A minibinder against a nucleotidyltransferase domain-containing protein, one substitution at a time and several at once

The target is a nucleotidyltransferase domain-containing protein from the DPANN group.

Target sequence: MNLDRNVDRLVNQLKRDKSVLAVYLFGSHGTRRETPLSDVDICVFTKTTTKSDILNIKSFGSDKFDISLFDTLPIYLKSEVFKGKPLFVRDRYFIAEKFAQSFRQYQDFKKYERGFWDAARKKALA

Starting design of the binder: SSHRKYQIKILKEILKLVEEIVDEDDEDDRKLLKLVKKLIEIAESDDEDESEEEIDIKIYDVVRKVQDILLKRAKGGDDTVLKIIELIMKLF

Computed backbone of the complex, before any changes:
Amino acid sequence: MNLDRNVDRLVNQLKRDKSVLAVYLFGSHGTRRETPLSDVDICVFTKTTTKSDILNIKSFGSDKFDISLFDTLPIYLKSEVFKGKPLFVRDRYFIAEKFAQSFRQYQDFKKYERGFWDAARKKALA
Amino acid sequence: SSHRKYQIKILKEILKLVEEIVDEDDEDDRKLLKLVKKLIEIAESDDEDESEEEIDIKIYDVVRKVQDILLKRAKGGDDTVLKIIELIMKLF
């Protein structure tokens, strides 16, 4: 109950920054929660990711809220964000573009990884 | 599998929405419809020689082409096109 109100306050604070284009709730907390004190993973989408933007947006974090900017996430975590819950979306088209870009990058990485291991396996068997 | 069943459900929803917006005189729209039908066929396939990962690769290769068409069309701000893209996000 109090978590939902605190999430709403966080989202309201973040969306005052016009550079914030979306806010997602993500991570393993979308399944069964083990404790009410578990960190809540929040991903913020911005048009640009300057050092100033990173510091400002992360300043809304707390003991409860782990705030990440989308562009700073490793590729395997970017896909997990899109499985999460959108809490605020200012620009639906921007998010659609980010998803398509991230999807391509992740699938290209998976194909390269598979090709690398297949070649290494053939070399070991020769 | 339950993941594959979920994907098929989402793809059928996508097909219904694509059928609502397709202009038969538009080459990209005709291709979009064909690609979505192909996704359903791949997802429903029962080839015992293919792993789930191999099937996923085929699905995702086609999804990239679908995304290209939809993003081009979404520049006009069409709410239904954006809904289709958002449904695609659930195919992971």

Every structure here, and every gain, loss or absence of change in binding, comes from computation and not from measurement.

The starting design is the best design so far. What happens when its helix 3 takes Y60K, Q67D and L71M while its helix 4 takes I85S?

Prediction: the candidate is strongly disfavored by the calculation, and the starting design stays in place. There, the binder's Y60 rests against the target's F103 and Q107, Q67 against A100 and F103, L71 against A96 and E97, and I85 against A96. With all four substitutions the model finds no dependable placement, so no new contacts can be read. The likely trouble is charge and polarity entering a largely nonpolar area, though the four changes cannot be separated.

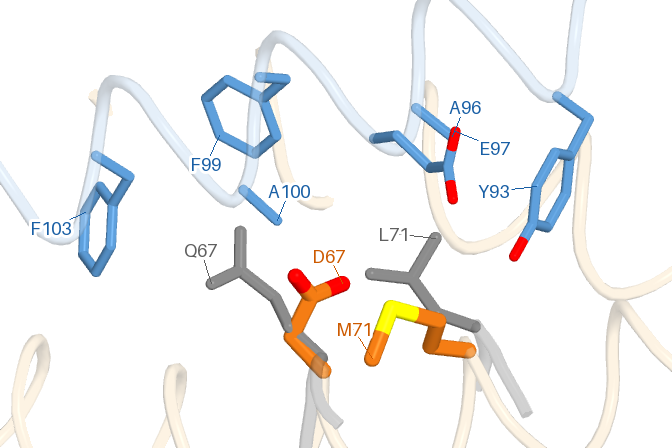
Close-up of L71M and Q67D laid onto the earlier design's pose, with the old side chains gray, the new ones orange and target residues, including A96, A100 and F103, blue. The close-ups each come from a single predicted structure, whose polar contacts are dashed; the text goes by what most predictions agree on, which may be fewer bonds.

Now consider Y60F alone, which takes the hydroxyl off an aromatic ring in the binder's helix 3. Does the calculation notice?

Prediction: predicted binding is essentially unchanged, and the substitution is not carried forward. F60 keeps both of Y60's contacts, with the target's F103 and Q107. This suggests that the ring matters here more than the hydroxyl.

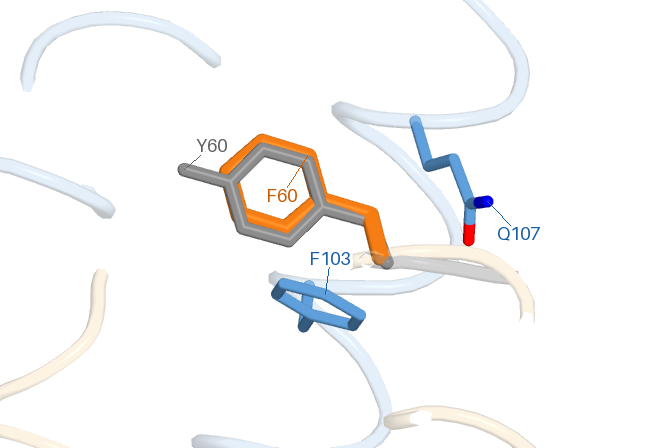
Close-up of Y60F beside target residues F103 and Q107.

What does a much larger aromatic side chain do at position 67, in the candidate with the single substitution Q67W?

Prediction: predicted affinity falls, so Q67 stays. W67 holds on to the target's A100 and F103 and adds F99, and the binder's R64 side chain gains a hydrogen bond to the backbone of R104. Elsewhere, E54 loses its salt bridge with R114 and I88 loses its packing on F99. The bulk of tryptophan may cost more around it than it earns on the spot.

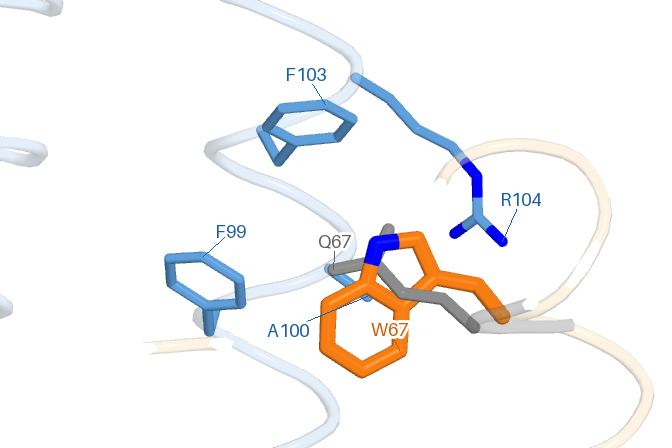
Close-up of Q67W with target residues F99, A100, F103 and R104.

How does the best design so far respond to I57H, Y60F and K75D in helix 3, combined with L82R in helix 4?

Prediction: predicted binding is greatly reduced, and nothing is adopted. Before the change, the binder's I57 lies against the target's R114, Y60 against F103 and Q107, K75 against Y93, and L82 against R92. Afterwards the model cannot settle the binder on the target. Y60F is neutral by itself, so the other three are more suspect. L82R, for one, would bring a positive charge towards the positive R92, but no single culprit is isolated.

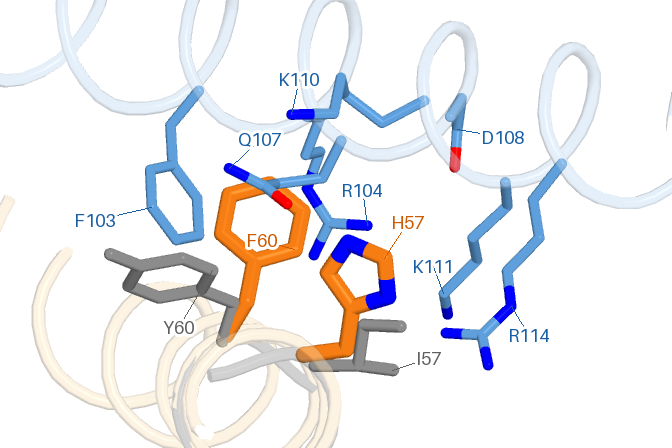
Close-up of Y60F and I57H laid onto the earlier design's pose, with target residues including F103, Q107 and R114.

Next come D68E in helix 3, L82M and E86S in helix 4, and F92Y in the loop at the binder's end. Is this mixture better or worse?

Prediction: it is expected to hurt, and the best design so far is kept. E68 loses the salt bridge that D68 makes with the target's R104, and S86 loses the one between E86 and R92. M82 still packs on R92. Y92 lets go of K83 but gains F82, Y106 and a hydrogen bond to S102. The two missing charge pairs plausibly outweigh what the tyrosine gains.

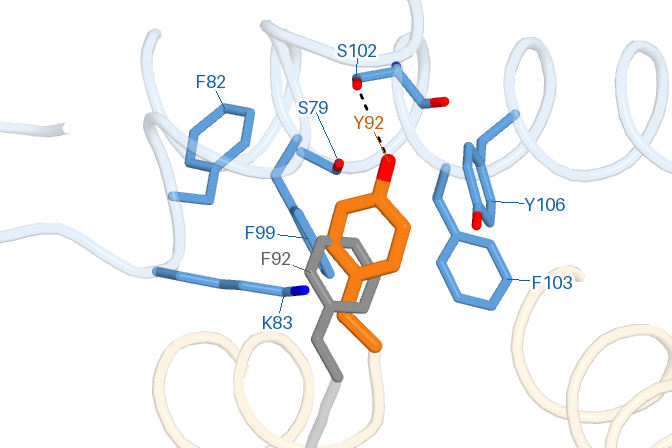
Close-up of F92Y with target residues including S79, F99, S102 and Y106.

Suppose helix 3 receives E54Y, D61N and V63S, and helix 4 receives E86D. What becomes of predicted binding?

Prediction: it drops sharply, and the design is left as it was. In the best design so far, the binder's E54, D61 and E86 form salt bridges with the target's R114, K111 and R92, while V63 packs on F103. The candidate yields no trustworthy arrangement. Two of its changes remove a negative charge that faces a positive one, and V63S puts a polar group against an aromatic ring; either could contribute.

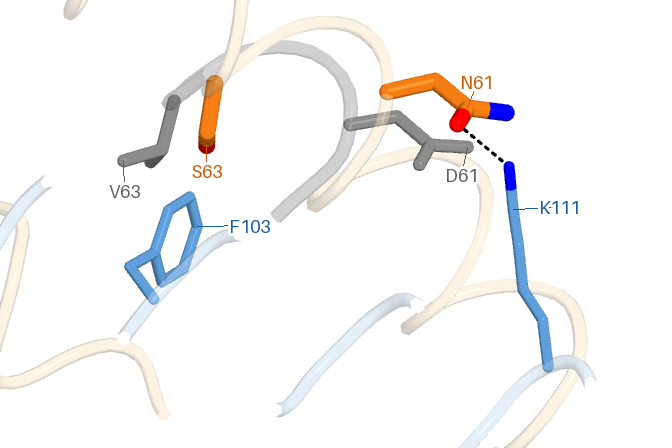
Close-up of D61N and V63S with target residues F103 and K111.

Leucine and isoleucine have the same atoms, branched differently. What does I85L do in helix 4 when made alone?

Prediction: predicted affinity is higher, and L85 is carried forward into a new best design so far. L85 packs on the target's A96 just as I85 does. Nearby, the binder's L82 gains Y93 while I88 loses F99. These contacts do not clearly explain the gain; a subtly better fit of side-chain shape is one possibility.

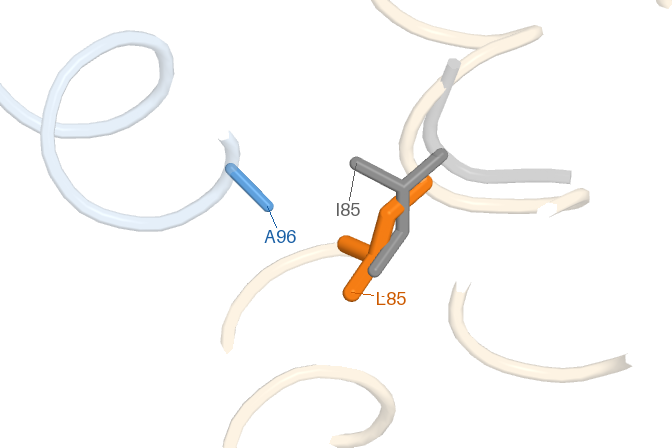
Close-up of I85L beside target residue A96.

With L85 in place, what follows from Y60M and Q67L in helix 3, K90Q in helix 4 and F92M in the end loop?

Prediction: the candidate is favored by the calculation, and all four substitutions join L85. M60 keeps the target's F103 and Q107. L67 reaches F99 and F103 as well as the A100 that Q67 touches, and the Q90 side chain gains a hydrogen bond to the backbone of F82. Against that, M92 makes only light contact with K83 and F103, where F92 packs on F99 and F103. A nonpolar side chain at 67 seems to suit these nonpolar neighbors, but the gain belongs to the group.

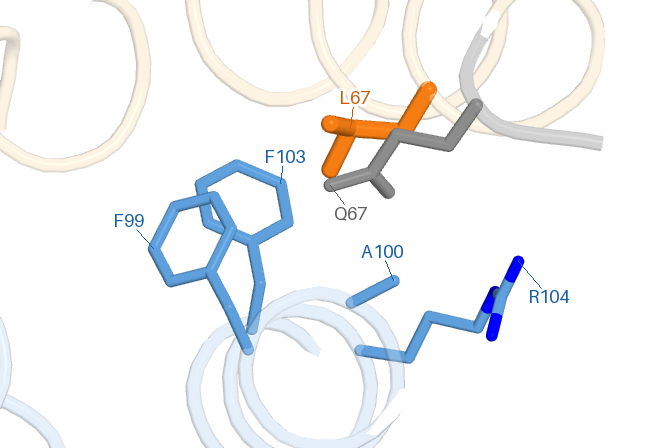
Close-up of Q67L with target residues F99, A100, F103 and R104.

What if E54V in helix 3 is joined by L85Q and I88Q in helix 4, and by M92I in the loop?

Prediction: predicted affinity is far lower, and the best design so far stands. In it, L85 packs on the target's A96 and I88 on F99, while E54 lightly meets R114 and M92 lightly meets K83 and F103. None of this survives as a reliable model. Two polar glutamines facing nonpolar surface are a reasonable suspicion, not a proven cause.

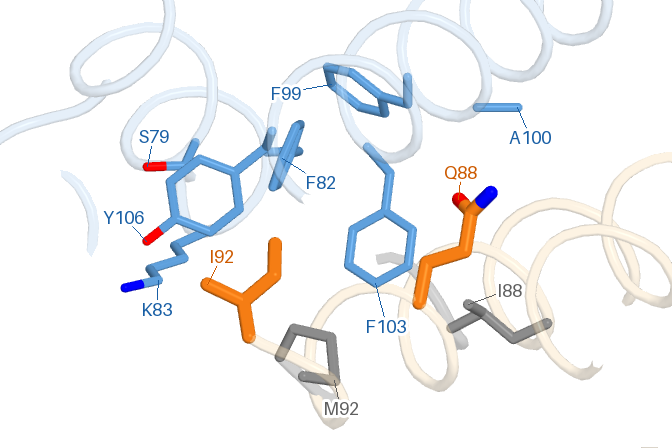
Close-up of M92I and I88Q with target residues including F82, F99 and F103.

Consider L39A in helix 2, V63I in helix 3, and L82F with I88G in helix 4. Where does this candidate land?

Prediction: predicted binding is about the same, so none of the four is kept. Position 39 has no steady contact before or after. I63 still packs on the target's F103, and F82 still packs on R92 and Y93. G88 merely grazes F99, L85 loses A96, and Q90 loses its hydrogen bond to F82, yet M92 now packs on S79, F82 and F99. Gains and losses may simply cancel.

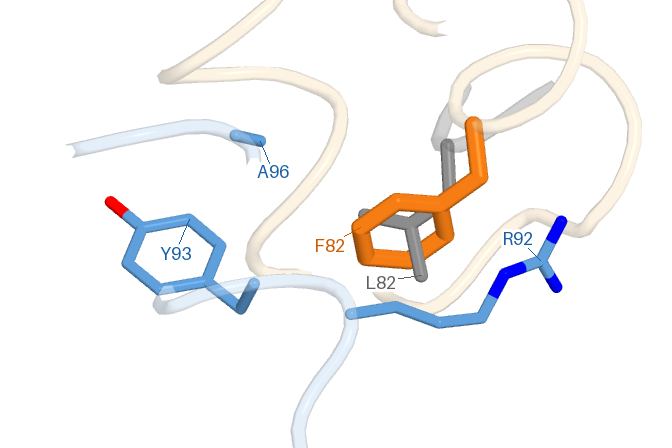
Close-up of L82F with target residues R92, Y93 and A96.

How does helix 3 fare when it takes I57Q, R64D, A74I and K75F together?

Prediction: the candidate is heavily disfavored, and the binder shifts on the target. Q57 only brushes the target's R114, which I57 packs on. D64 gains a salt bridge and a backbone hydrogen bond with R104, but gives up R64's salt bridge with D108 and its hydrogen bond to Q107. I74 adds A96 to Y93, and F75 keeps Y93. Reversing the charge at 64 may be part of the problem, yet the contacts do not account for so large a fall.

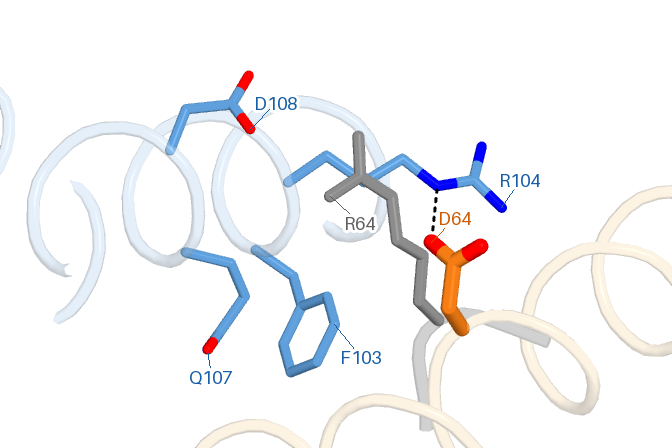
Close-up of R64D with target residues F103, R104, Q107 and D108.

What does trimming one side chain do, in the candidate with I88A alone in helix 4?

Prediction: predicted binding is reduced, and I88 remains. A88 barely reaches the target's F99, which I88 packs on. The binder's L71 gains Y93 and M92 gains F103, but this is not enough to compensate. The smaller side chain probably covers too little of the F99 ring in this setting.

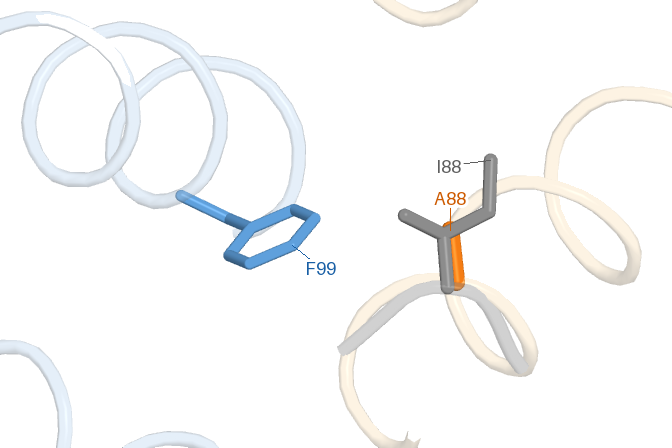
Close-up of I88A beside target residue F99.

Now E53F, R64I and L71Q enter helix 3, and L85E enters helix 4. What does the calculation say?

Prediction: a steep fall in predicted affinity, with no change to the best design so far. There, the binder's R64 hydrogen-bonds to the target's Q107 and pairs with D108, L71 packs on A96, E97 and A100, L85 packs on A96, and E53 just touches R114. The candidate gives no clear binding arrangement. A negative charge at 85, next to an alanine, looks unfavorable, though it is not tested alone.

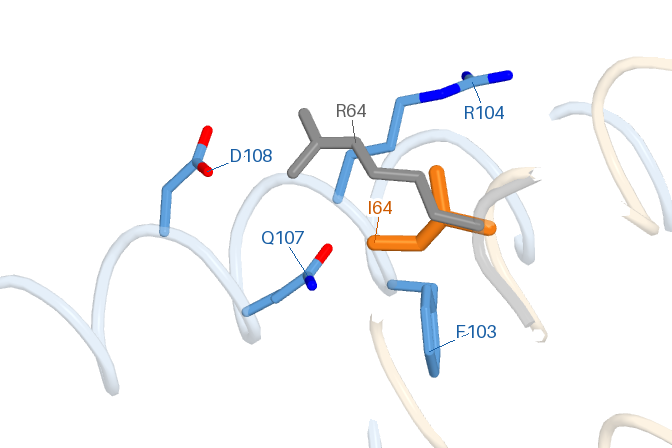
Close-up of R64I laid onto the earlier design's pose, with target residues F103, R104, Q107 and D108.

Let K38E go into helix 2, V63I into helix 3, and L85I with I88A into helix 4. Does predicted binding move?

Prediction: it is improved, and all four are carried forward, which returns position 85 to the isoleucine of the starting design. Position 38 has no steady contact either way. I63 keeps the target's F103, I85 touches F99 as well as A96, and A88 still packs on F99. M92 gains S79 and F99, while Q90 loses its hydrogen bond to F82. Since I88A alone is unfavorable, its effect appears to depend on its companions, perhaps because I85 helps cover F99.

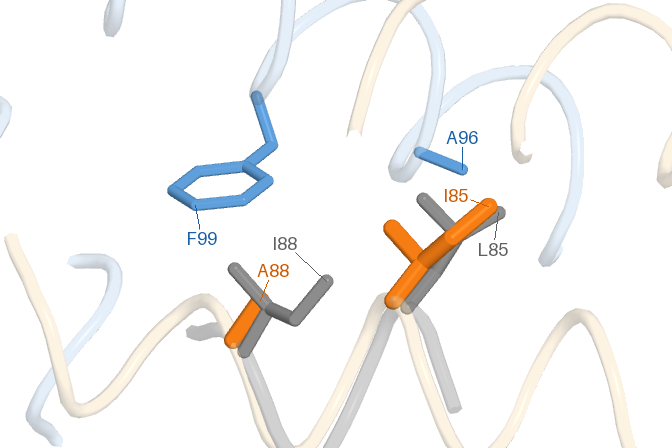
Close-up of L85I and I88A with target residues A96 and F99.

What happens if E53A, M60L and A74Y are placed in helix 3, and I85Y in helix 4?

Prediction: this is expected to hurt badly, and the design is unchanged. In the best design so far, M60 packs on the target's F103, Y106, Q107 and K110, A74 on Y93, and I85 on A96 and F99, while E53 makes slight contact with R114. The model loses its grip on all of these. Two large tyrosines may not fit where smaller side chains sit, but M60L and E53A change too.

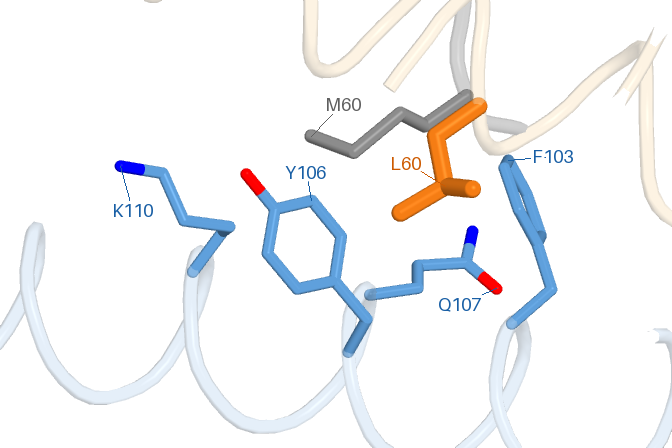
Close-up of M60L laid onto the earlier design's pose, with target residues F103, Y106, Q107 and K110.

And E53S with M60L in helix 3, alongside E86L and A88R in helix 4?

Prediction: predicted binding is again far weaker, so nothing is adopted. E86 normally forms a salt bridge with the target's R92, and A88 packs on F99. With the four substitutions, no placement is convincing. Leucine cannot pair with R92, and A88R sets a long, charged side chain towards a nonpolar ring; both are plausible contributors.

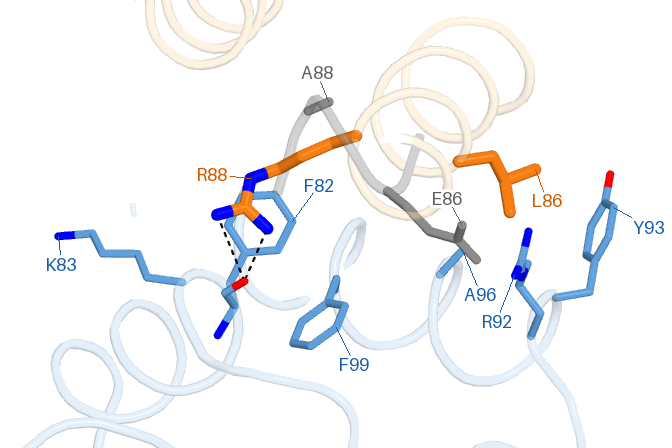
Close-up of E86L and A88R with target residues including R92, A96 and F99.

What is the effect of E53S, I57L and D61N in helix 3, together with I85T in helix 4?

Prediction: predicted affinity is lower, and the best design so far holds. S53 gains a hydrogen bond to the target's R114, and L57 adds K110 to K111 and R114. N61 keeps D61's hydrogen bond to Q107 but loses the salt bridge with K111, while T85 keeps A96 but loses F99. The lost charge pair and the lost nonpolar contact probably outweigh the gains.

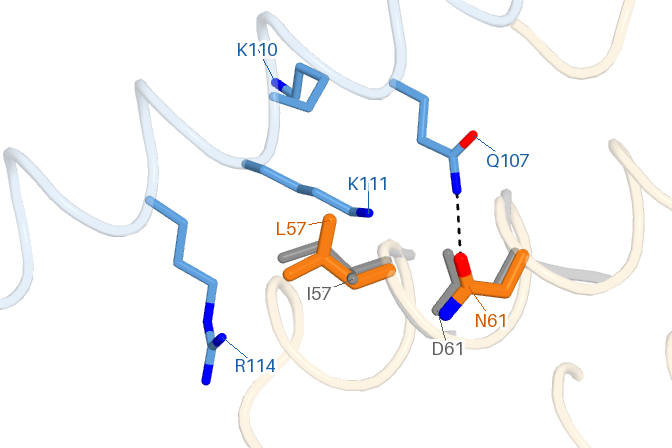
Close-up of I57L and D61N with target residues Q107, K110, K111 and R114.

Can helix 3 accept E54S, I63L, L71Q and K75Y at once?

Prediction: the calculation disfavors it, and the four are dropped. S54 loses E54's packing and salt bridge with the target's R114. L63 keeps F103. Q71 trades Y93, A96 and E97 for A100 and a hydrogen bond to R104, and Y75 only skims Y93. D61 also loses its salt bridge with K111. Weaker charge pairing and a polar group in place of L71 fit the decline, without showing which matters more.

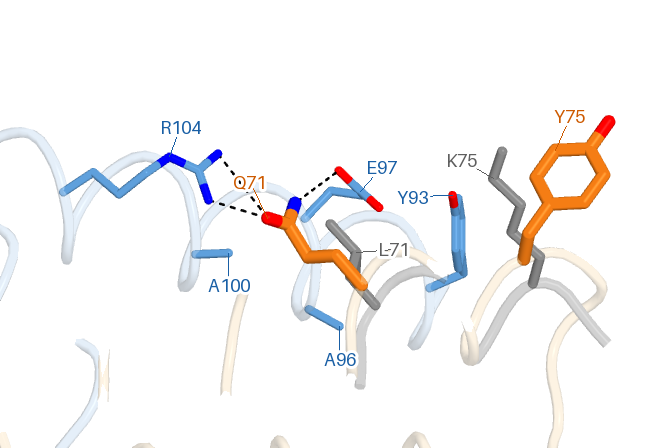
Close-up of L71Q and K75Y with target residues including Y93, A96, A100 and R104.

The best design overall is therefore the one carrying K38E, Y60M, V63I, Q67L, I88A, K90Q and F92M relative to the starting design, with I85 as it was at the outset. Its predicted binding is far better than that of the starting design.

Final design of the binder: SSHRKYQIKILKEILKLVEEIVDEDDEDDRKLLKLVKELIEIAESDDEDESEEEIDIKIMDVIRKVLDILLKRAKGGDDTVLKIIELAMQLM

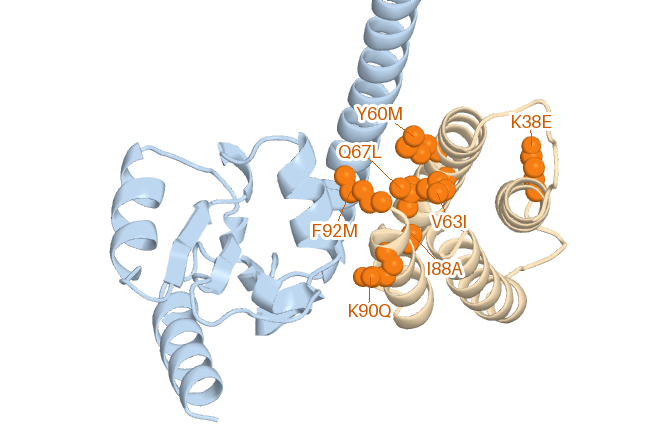
The whole final complex, with the target pale blue, the binder pale orange and the side chains that differ from the starting design shown as orange spheres.

What, then, does this target want from a binder? The predictions favor a nonpolar strip on helices 3 and 4 and the end loop, facing the target's Y93, A96, F99 and F103. Binder positions 60, 63, 67, 71, 85, 88, 89 and 92 carry it. Position 85 accepts isoleucine or leucine, while serine, glutamine, glutamate, threonine and tyrosine appear only in losing groups. Position 67 does well with leucine, though only as part of a group, and tryptophan alone is worse. At 60, tyrosine and phenylalanine are equivalent and methionine belongs to a winning group. At 88, alanine loses alone but wins in company, so its neighbors matter.

Around that strip, the predictions favor negative side chains facing the target's positive ones: E54 towards R114, D61 towards K111, D68 towards R104, and D79 and E86 towards R92. Every candidate that changes 54, 61, 68 or 86 is worse, though always alongside other substitutions; D79 is never varied. R64, which hydrogen-bonds to Q107, is also best left alone on present evidence.

What to avoid, then, is charge or polarity in the nonpolar strip, loss of the acidic partners, and added bulk where the fit is already close. Extra contacts are no guarantee either, since Q67W gains some and still falls. All of this is what the calculations favor; whether any of these designs really binds remains unknown.